Biochemist: The target is a DUF2188 domain-containing protein from Saccharopolyspora: MAERHVVRDHAEGTWKVVDASTGKTESRTRTQAGAIAEAADKARRTGGGDVVIHGFDGEVNEKRTVAPAT

The starting nanobody, numbered sequentially along its chain, is: QVQLVESGGGVVQPGRSLRLSCAASGFTGYSLNIGWYRQAPGKQRELVASIRSLSGNTNYADSVKGRFTISRDNSKNTMYLQMNSLKPEDTAVYYCAKIVIRGGDVETYWGQGTQVTVSS

Predicted starting complex, target first:
Amino acid sequence: MAERHVVRDHAEGTWKVVDASTGKTESRTRTQAGAIAEAADKARRTGGGDVVIHGFDGEVNEKRTVAPAT
Amino acid sequence: QVQLVESGGGVVQPGRSLRLSCAASGFTGYSLNIGWYRQAPGKQRELVASIRSLSGNTNYADSVKGRFTISRDNSKNTMYLQMNSLKPEDTAVYYCAKIVIRGGDVETYWGQGTQVTVSS
């Protein structure tokens, strides 16, 4: 099951979606909501998985389990 | 001080087992992943096995599935690789690696490596 993290990038002033397996950034958006939406969409398209949402200070605020697309 | 210290390497005969340990200390930030990589002479470093820090889900290279088992003991900040049914092709320097999120950056830290040699 895939695991993606939505993380604030303080240096860039953006939010990014990071793959937990590789640590690579899969996408970057201007808003947290945008990054959450992109992470959830990727999870749906790739068989479902978890989206872990970090707050502004880096702490985990929320974990969502995303079902695969039908 | 951030440290990853591997141990447990050695020279063994084909078909035998080894258990590698990786002790982690001094890390800050959010841990994403901890895993084992290996590098044989003249080859690129390759992933052997990893554990996602939050879920505990594991991932294995196809060449080691069914023979190697990665595990961890979070109370000791230690990760292990049980290597069974070793083959000469498993000969390599084995590195532990930890991927963390710190200050918005994704950083990978490596240990010093431990030699595993499988030969008759």
């Amino acid at each position: 099951m895939a695991e993606r993290h939505v993380v604030r990038d303080h240096a860039e002033g953006t939010w990014k979606v990071v793959d937990a397996s590789t640590g690579k950034t899969e996408s970057r958006t201007r808003t947290q909501a945008g990054a959450i939406a992109e992470a959830a969409d990727k999870a749906r398209r790739t068989g479902g998985g978890d989206v872990v949402i970090h707050g502004f200070d880096g702490e985990v605020n929320e974990k969502r389990t995303v079902a695969p697309a039908t | 001080q951030v440290q990853l210290v591997e141990s447990g390497g050695g020279v063994v005969q084909p078909g035998r087992s080894l258990r590698l340990s990786c002790a982690a200390s001094g890390f800050t930030g959010y841990s994403l992943n901890i895993g084992w990589y290996r590098q044989a002479p003249g080859k690129q470093r390759e992933l052997v096995a990893s554990i996602r820090s939050l879920s505990g889900n594991t991932n294995y290279a196809d060449s080691v599935k069914g023979r190697f088992t990665i595990s961890r003991d979070n109370s000791k900040n230690t990760m292990y690789l049980q290597m069974n049914s070793l083959k000469p092709e498993d000969t390599a320097v084995y590195y532990c690696a930890k991927i963390v999120i710190r200050g918005g950056d994704v950083e990978t830290y490596w240990g010093q490596g431990t030699q595993v040699t499988v030969s008759s």

Structural biologist: Every structure and outcome here is a computational prediction rather than a measurement.

Biochemist: What does V106Y do in the nanobody's CDR3?

Structural biologist: It ranks worse than the start. Valine rests against the target's V18 and G23, whereas the tyrosine cannot be placed reliably. The ring may be too large for that spot.

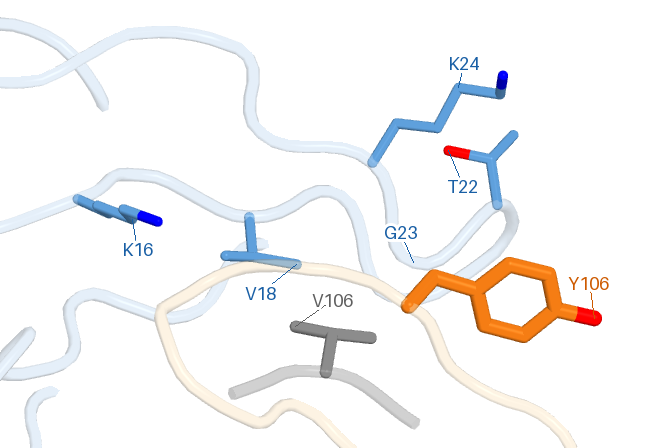
V106Y near target V18 and G23, with the old side chain gray, the new one orange and target residues blue. Each close-up shows one of several predicted models, with close polar atoms joined by dashes; the text goes by what most predictions agree on, which may be fewer bonds.

Biochemist: And R52L, in CDR2?

Structural biologist: It is predicted to strengthen binding greatly and becomes the incumbent. Arginine hydrogen-bonds to the target's S21, while leucine lies against E3, A20 and S21. A compact hydrophobic group apparently gains more by covering this patch than the long, charged arginine gains from its bond.

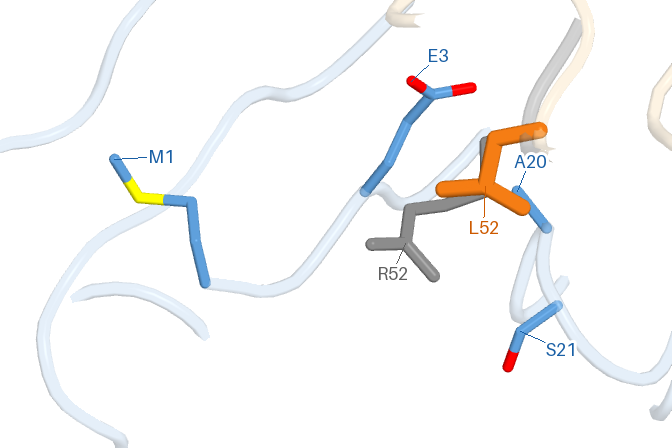
R52L with target M1, E3, A20 and S21.

Biochemist: What about S55N in the same loop?

Structural biologist: It ranks about level with the incumbent, so serine stays. Both small polar residues only graze the target's E3, leaving the interface much as it was.

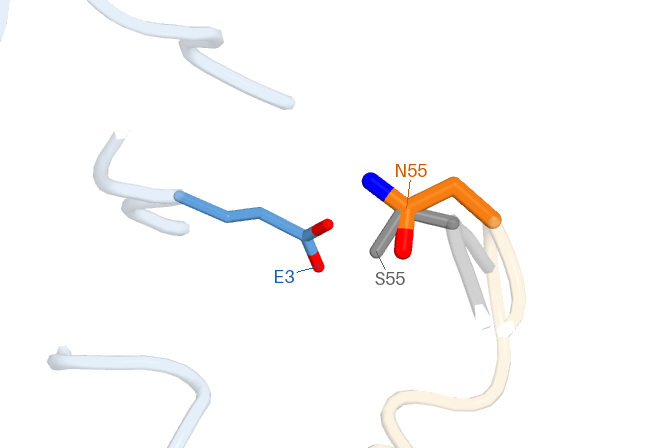
S55N beside target E3.

Biochemist: How does I99Y fare in CDR3?

Structural biologist: It underperforms in silico. Tyrosine meets the same target loop residues as isoleucine, T22 and G23. The larger ring finds no new partner, but the contacts alone don't explain the decline.

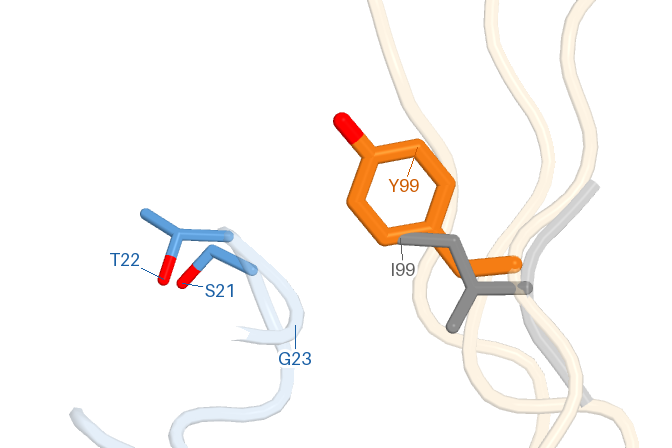
I99Y with target S21, T22 and G23.

Biochemist: And N33W, in CDR1?

Structural biologist: That mutation is expected to reduce affinity. Asparagine hydrogen-bonds to the target backbone at A20 and S21, whereas tryptophan merely leans on S21. Extra surface seems a poor substitute for a well-placed amide.

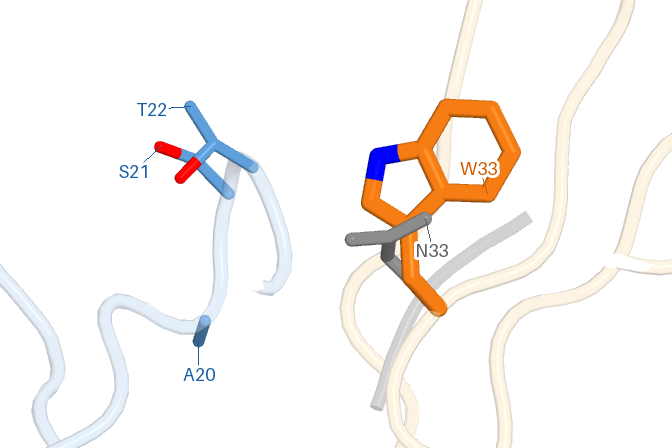
N33W with target A20, S21 and T22.

Biochemist: What about N33P at that position?

Structural biologist: It ranks far worse, and asparagine stays. Proline has no dependable placement in the model. It cannot donate hydrogen bonds to the target's A20 and S21, and its ring may also distort CDR1.

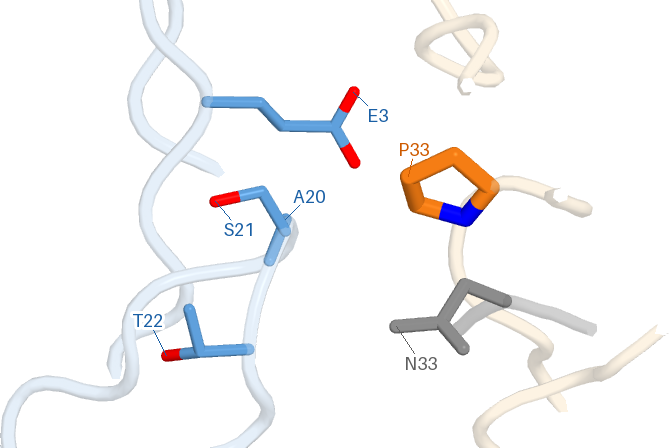
N33P near target E3, A20, S21 and T22.

Biochemist: What happens with G104R in CDR3?

Structural biologist: Binding is predicted to weaken. Glycine just brushes the target strand at V7, R8 and D9. Arginine reaches the target's H10 and A11, and its backbone hydrogen-bonds to K16. Those gains don't account for the result; perhaps the loop needs glycine's flexibility.

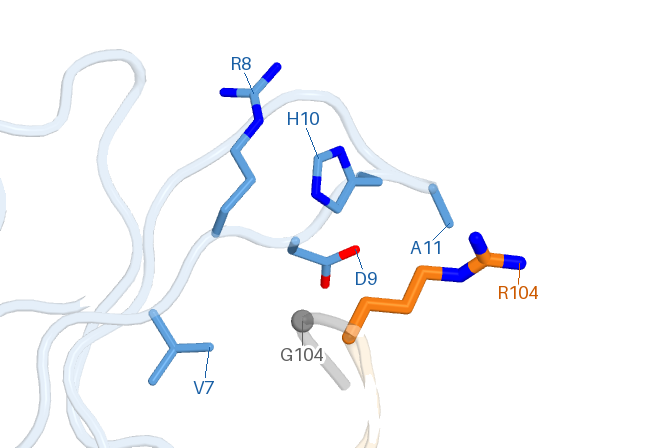
G104R alongside target V7 through A11.

Biochemist: How does Y30K/L54I/V106I compare, with a mutation in each CDR?

Structural biologist: The design ranks worse. Y30 lies against the target's H5, H54 and V60; lysine keeps only H54 of these and forms a salt bridge with E59. Binder position 54 shifts from the target's E3 to V52, while I106 retains valine's partners. Losing the aromatic ring may be the cost, but no mutation is isolated.

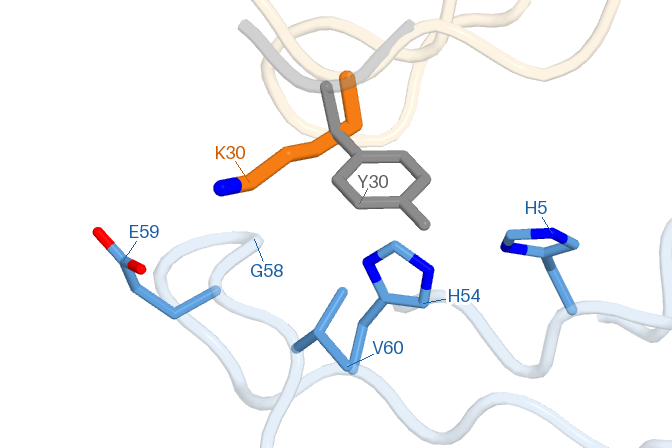
Y30K with target H5, H54, E59 and V60.

Biochemist: And L52E/L54F/I99S?

Structural biologist: It underperforms the incumbent in silico. E52 keeps leucine's contacts but brings a negative charge near the target's E3 and D19. F54 extends beyond the target's E3 to D50, V52 and K63, while S99 loses target G23 and only skims T22. The binder also gains hydrogen bonds from S55 to E3 and from N57 to the M1 backbone. Charge repulsion plausibly outweighs the gains, though this design cannot separate the effects.

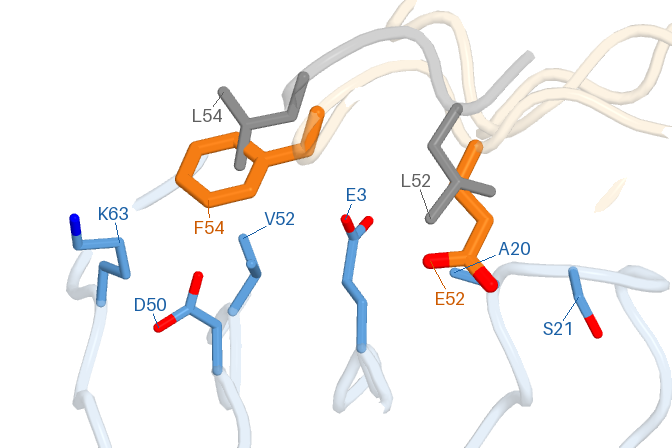
L52E/L54F with target E3, A20, S21, D50, V52 and K63.

Biochemist: What does S50T do in CDR2?

Structural biologist: Predicted binding is essentially unchanged, and the mutation is not kept. Neither serine nor threonine engages the target consistently, so the added methyl group has little to act on.

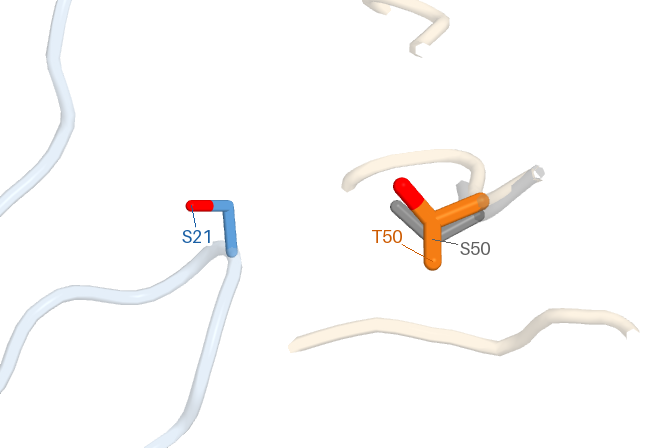
S50T with target S21.

Biochemist: What about L52I/L54P/I99V?

Structural biologist: Affinity is expected to fall sharply. The incumbent's leucines together cover the target's E3, A20 and S21, and its I99 meets T22 and G23, but none of the replacements can be positioned with confidence. Proline or the beta-branched isoleucine might reshape CDR2, although the cause is unresolved.

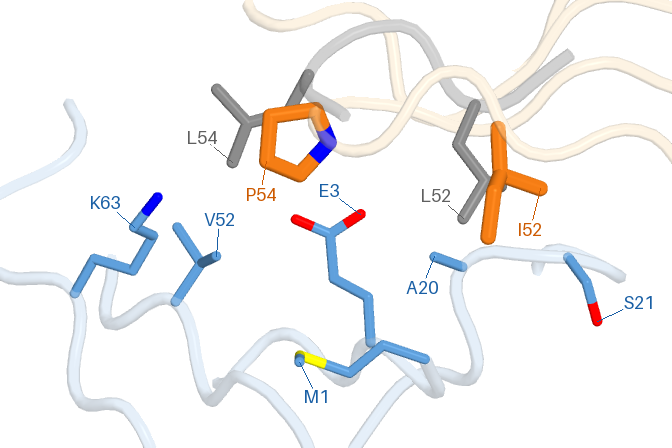
L52I/L54P near target E3, A20, S21 and V52.

Biochemist: How does S55A fare?

Structural biologist: It ranks worse. Alanine, like serine, makes only glancing contact with the target's E3, but the binder's L52 now loses its contact with E3. Since asparagine is tolerated here, a small polar side chain may help position the loop.

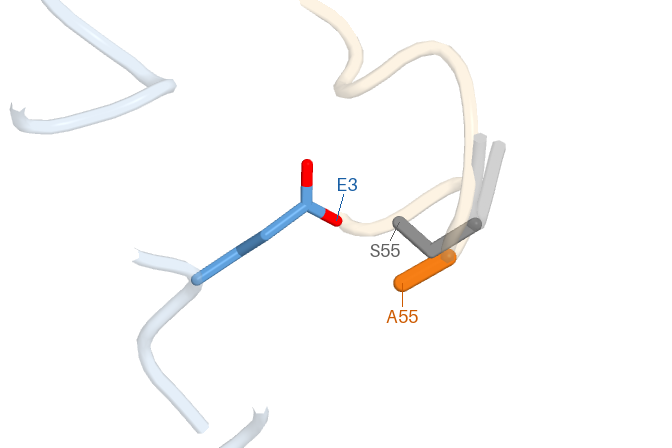
S55A beside target E3.

Biochemist: And L54F by itself?

Structural biologist: It outperforms the incumbent in silico by a wide margin and is carried forward with R52L. Leucine touches only the target's E3, whereas phenylalanine spans the strand residues E3, V52 and K63. The binder's S55 now hydrogen-bonds to E3, and its G103 and G104 pair backbone to backbone with the target's H10 and R8, respectively. The broad ring probably seats CDR2 in a way that also helps CDR3 engage. This suggests that L52E, I99S or both hold back the earlier design containing it.

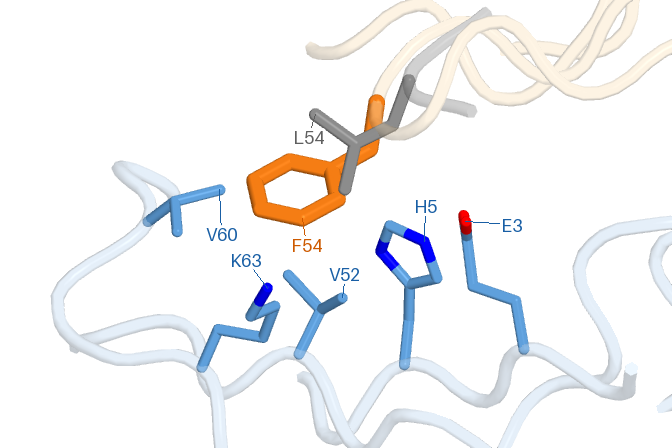
L54F with target E3, V52, V60 and K63.

Biochemist: What happens with Y30N/F54W/G103L?

Structural biologist: The design ranks far worse. N30 keeps the target's H54 and bonds to the G58 backbone, but gives up H5 and V60. W54 picks up those target residues and a backbone hydrogen bond to E3, while losing K63. L103 touches the target's H10 without glycine's backbone pairing. Elsewhere, the binder's S55 and N57 gain hydrogen bonds to E3 and M1, and its I99 loses G23. The binder may be favoring CDR2 at the other loops' expense, but no single mutation can be blamed.

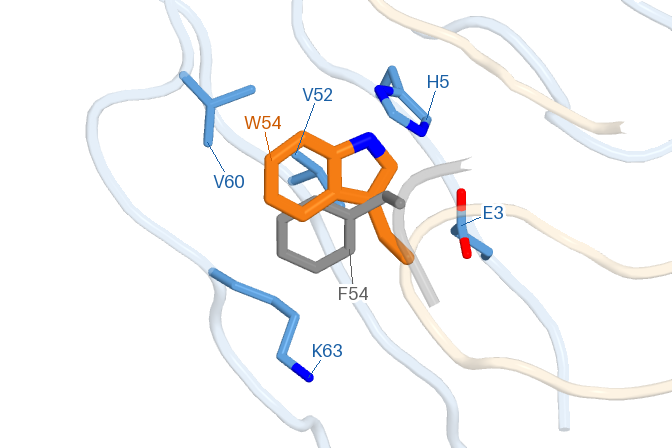
F54W with target E3, H5, V52, V60 and K63.

Biochemist: How about I101M in CDR3?

Structural biologist: It ranks about the same, so isoleucine remains. In the incumbent, I101 sits against the target's V7. The longer, flexible methionine also reaches H5 and V18, but the binder's I99 loses target G23. The changes may cancel out.

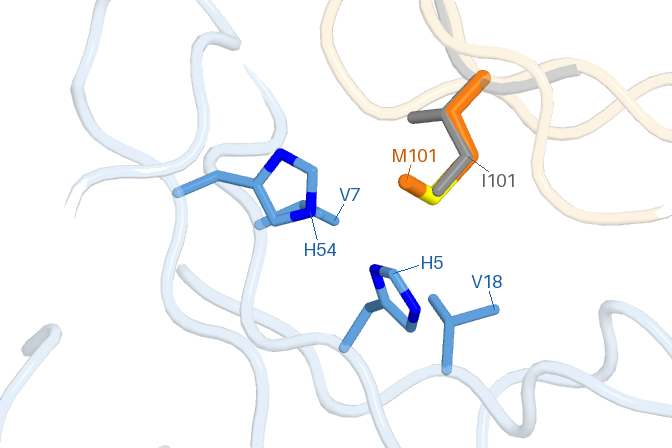
I101M with target H5, V7, V18 and H54.

Biochemist: And S55R?

Structural biologist: It is predicted to weaken binding greatly. Arginine trades serine's hydrogen bond to the target's E3 for a salt bridge with D50 and a hydrogen bond to T65. Meanwhile, CDR3 loses its backbone pairing with the target's R8 and H10. Accommodating the long side chain may pull the binder out of register.

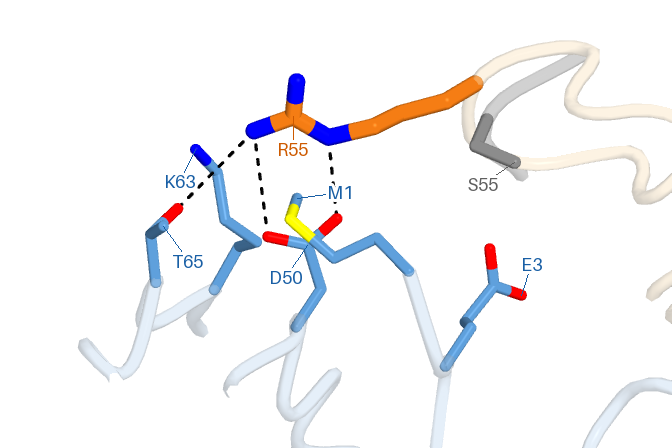
S55R with target E3, D50 and T65.

Biochemist: What does Y30F/I99S/G103Y do?

Structural biologist: It is expected to enhance affinity and becomes the incumbent. F30 keeps the target's H5, H54 and V60, so tyrosine's hydroxyl looks dispensable. S99 lets go of the target's T22 and G23. Y103 preserves the backbone bond with target H10 and also rests against that histidine. This added contact is a plausible source of the gain, but the mutations are only assessed together.

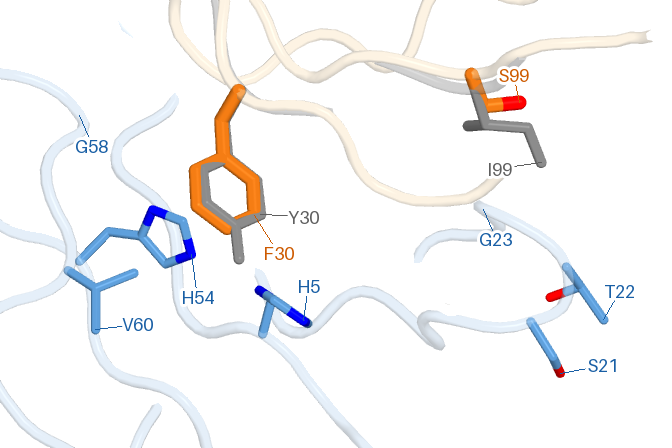
Y30F/I99S with target H5, T22, G23, H54 and V60.

Biochemist: And F30S/F54Y/S55N?

Structural biologist: It underperforms heavily in silico. S30 loses the target's H5 and scarcely reaches H54, G58 and V60. Y54 exchanges target K63 for H5 and bonds through its backbone to E3. N55 hydrogen-bonds with the target's M1, A2, E3 and D50, while the binder's N57 gains M1 and its I101 gains H5. However, Y103 leaves target H10, and G104 loses its pairing with target R8. Bonds around the target's N-terminus apparently cannot repay the losses in CDR1 and CDR3, though each mutation's share is unknown.

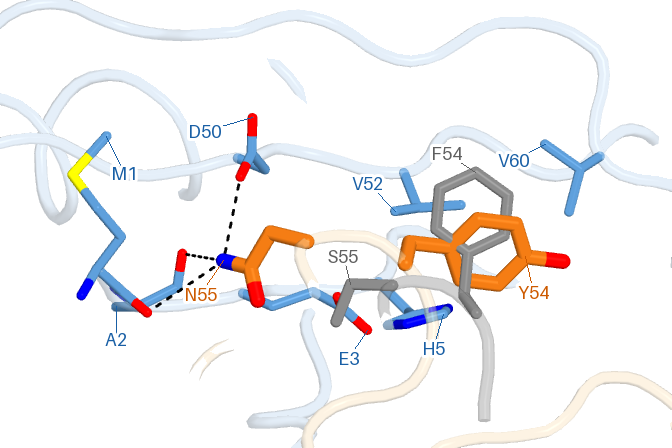
F54Y/S55N with target M1, A2, E3, H5 and D50.

Biochemist: Which design ranks best overall?

Structural biologist: The one carrying Y30F/R52L/L54F/I99S/G103Y, which ranks far better than the start and has a confidently predicted interface.

Its sequence is: QVQLVESGGGVVQPGRSLRLSCAASGFTGFSLNIGWYRQAPGKQRELVASILSFSGNTNYADSVKGRFTISRDNSKNTMYLQMNSLKPEDTAVYYCAKSVIRYGDVETYWGQGTQVTVSS

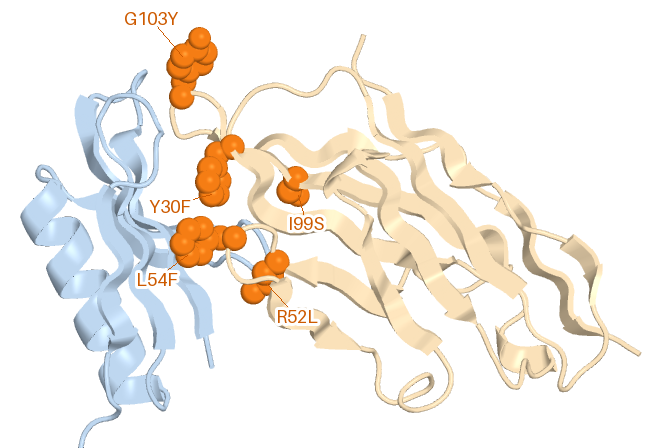
The final complex, with the target pale blue, the binder pale orange and side chains that differ from the start as orange spheres.

Biochemist: So what does this target want from a binder?

Structural biologist: The predictions most clearly favor hydrophobic side chains in CDR2: leucine at 52 against the target's E3, A20 and S21, and phenylalanine at 54 across its E3, V52, V60 and K63. Beside them, a small polar residue suits position 55, where serine bonds to target E3. In CDR1, they favor asparagine at 33 for the target's A20 and S21 backbone and, judging only from combined mutations, an aromatic ring at 30 over its H5, H54 and V60.

In CDR3, the favored arrangement pairs the backbone of Y103 and G104 with the target's H10 and R8, with aliphatic residues at 101 and 106 covering its V7 and V18. The predictions disfavor tryptophan or proline at binder position 33, tyrosine at 99 or 106, alanine at 55, arginine at 55 or 104, and probably negative charge at 52. Designs that add salt bridges or hydrogen bonds while sacrificing the ring at 30 or the CDR3 backbone pairing consistently rank worse.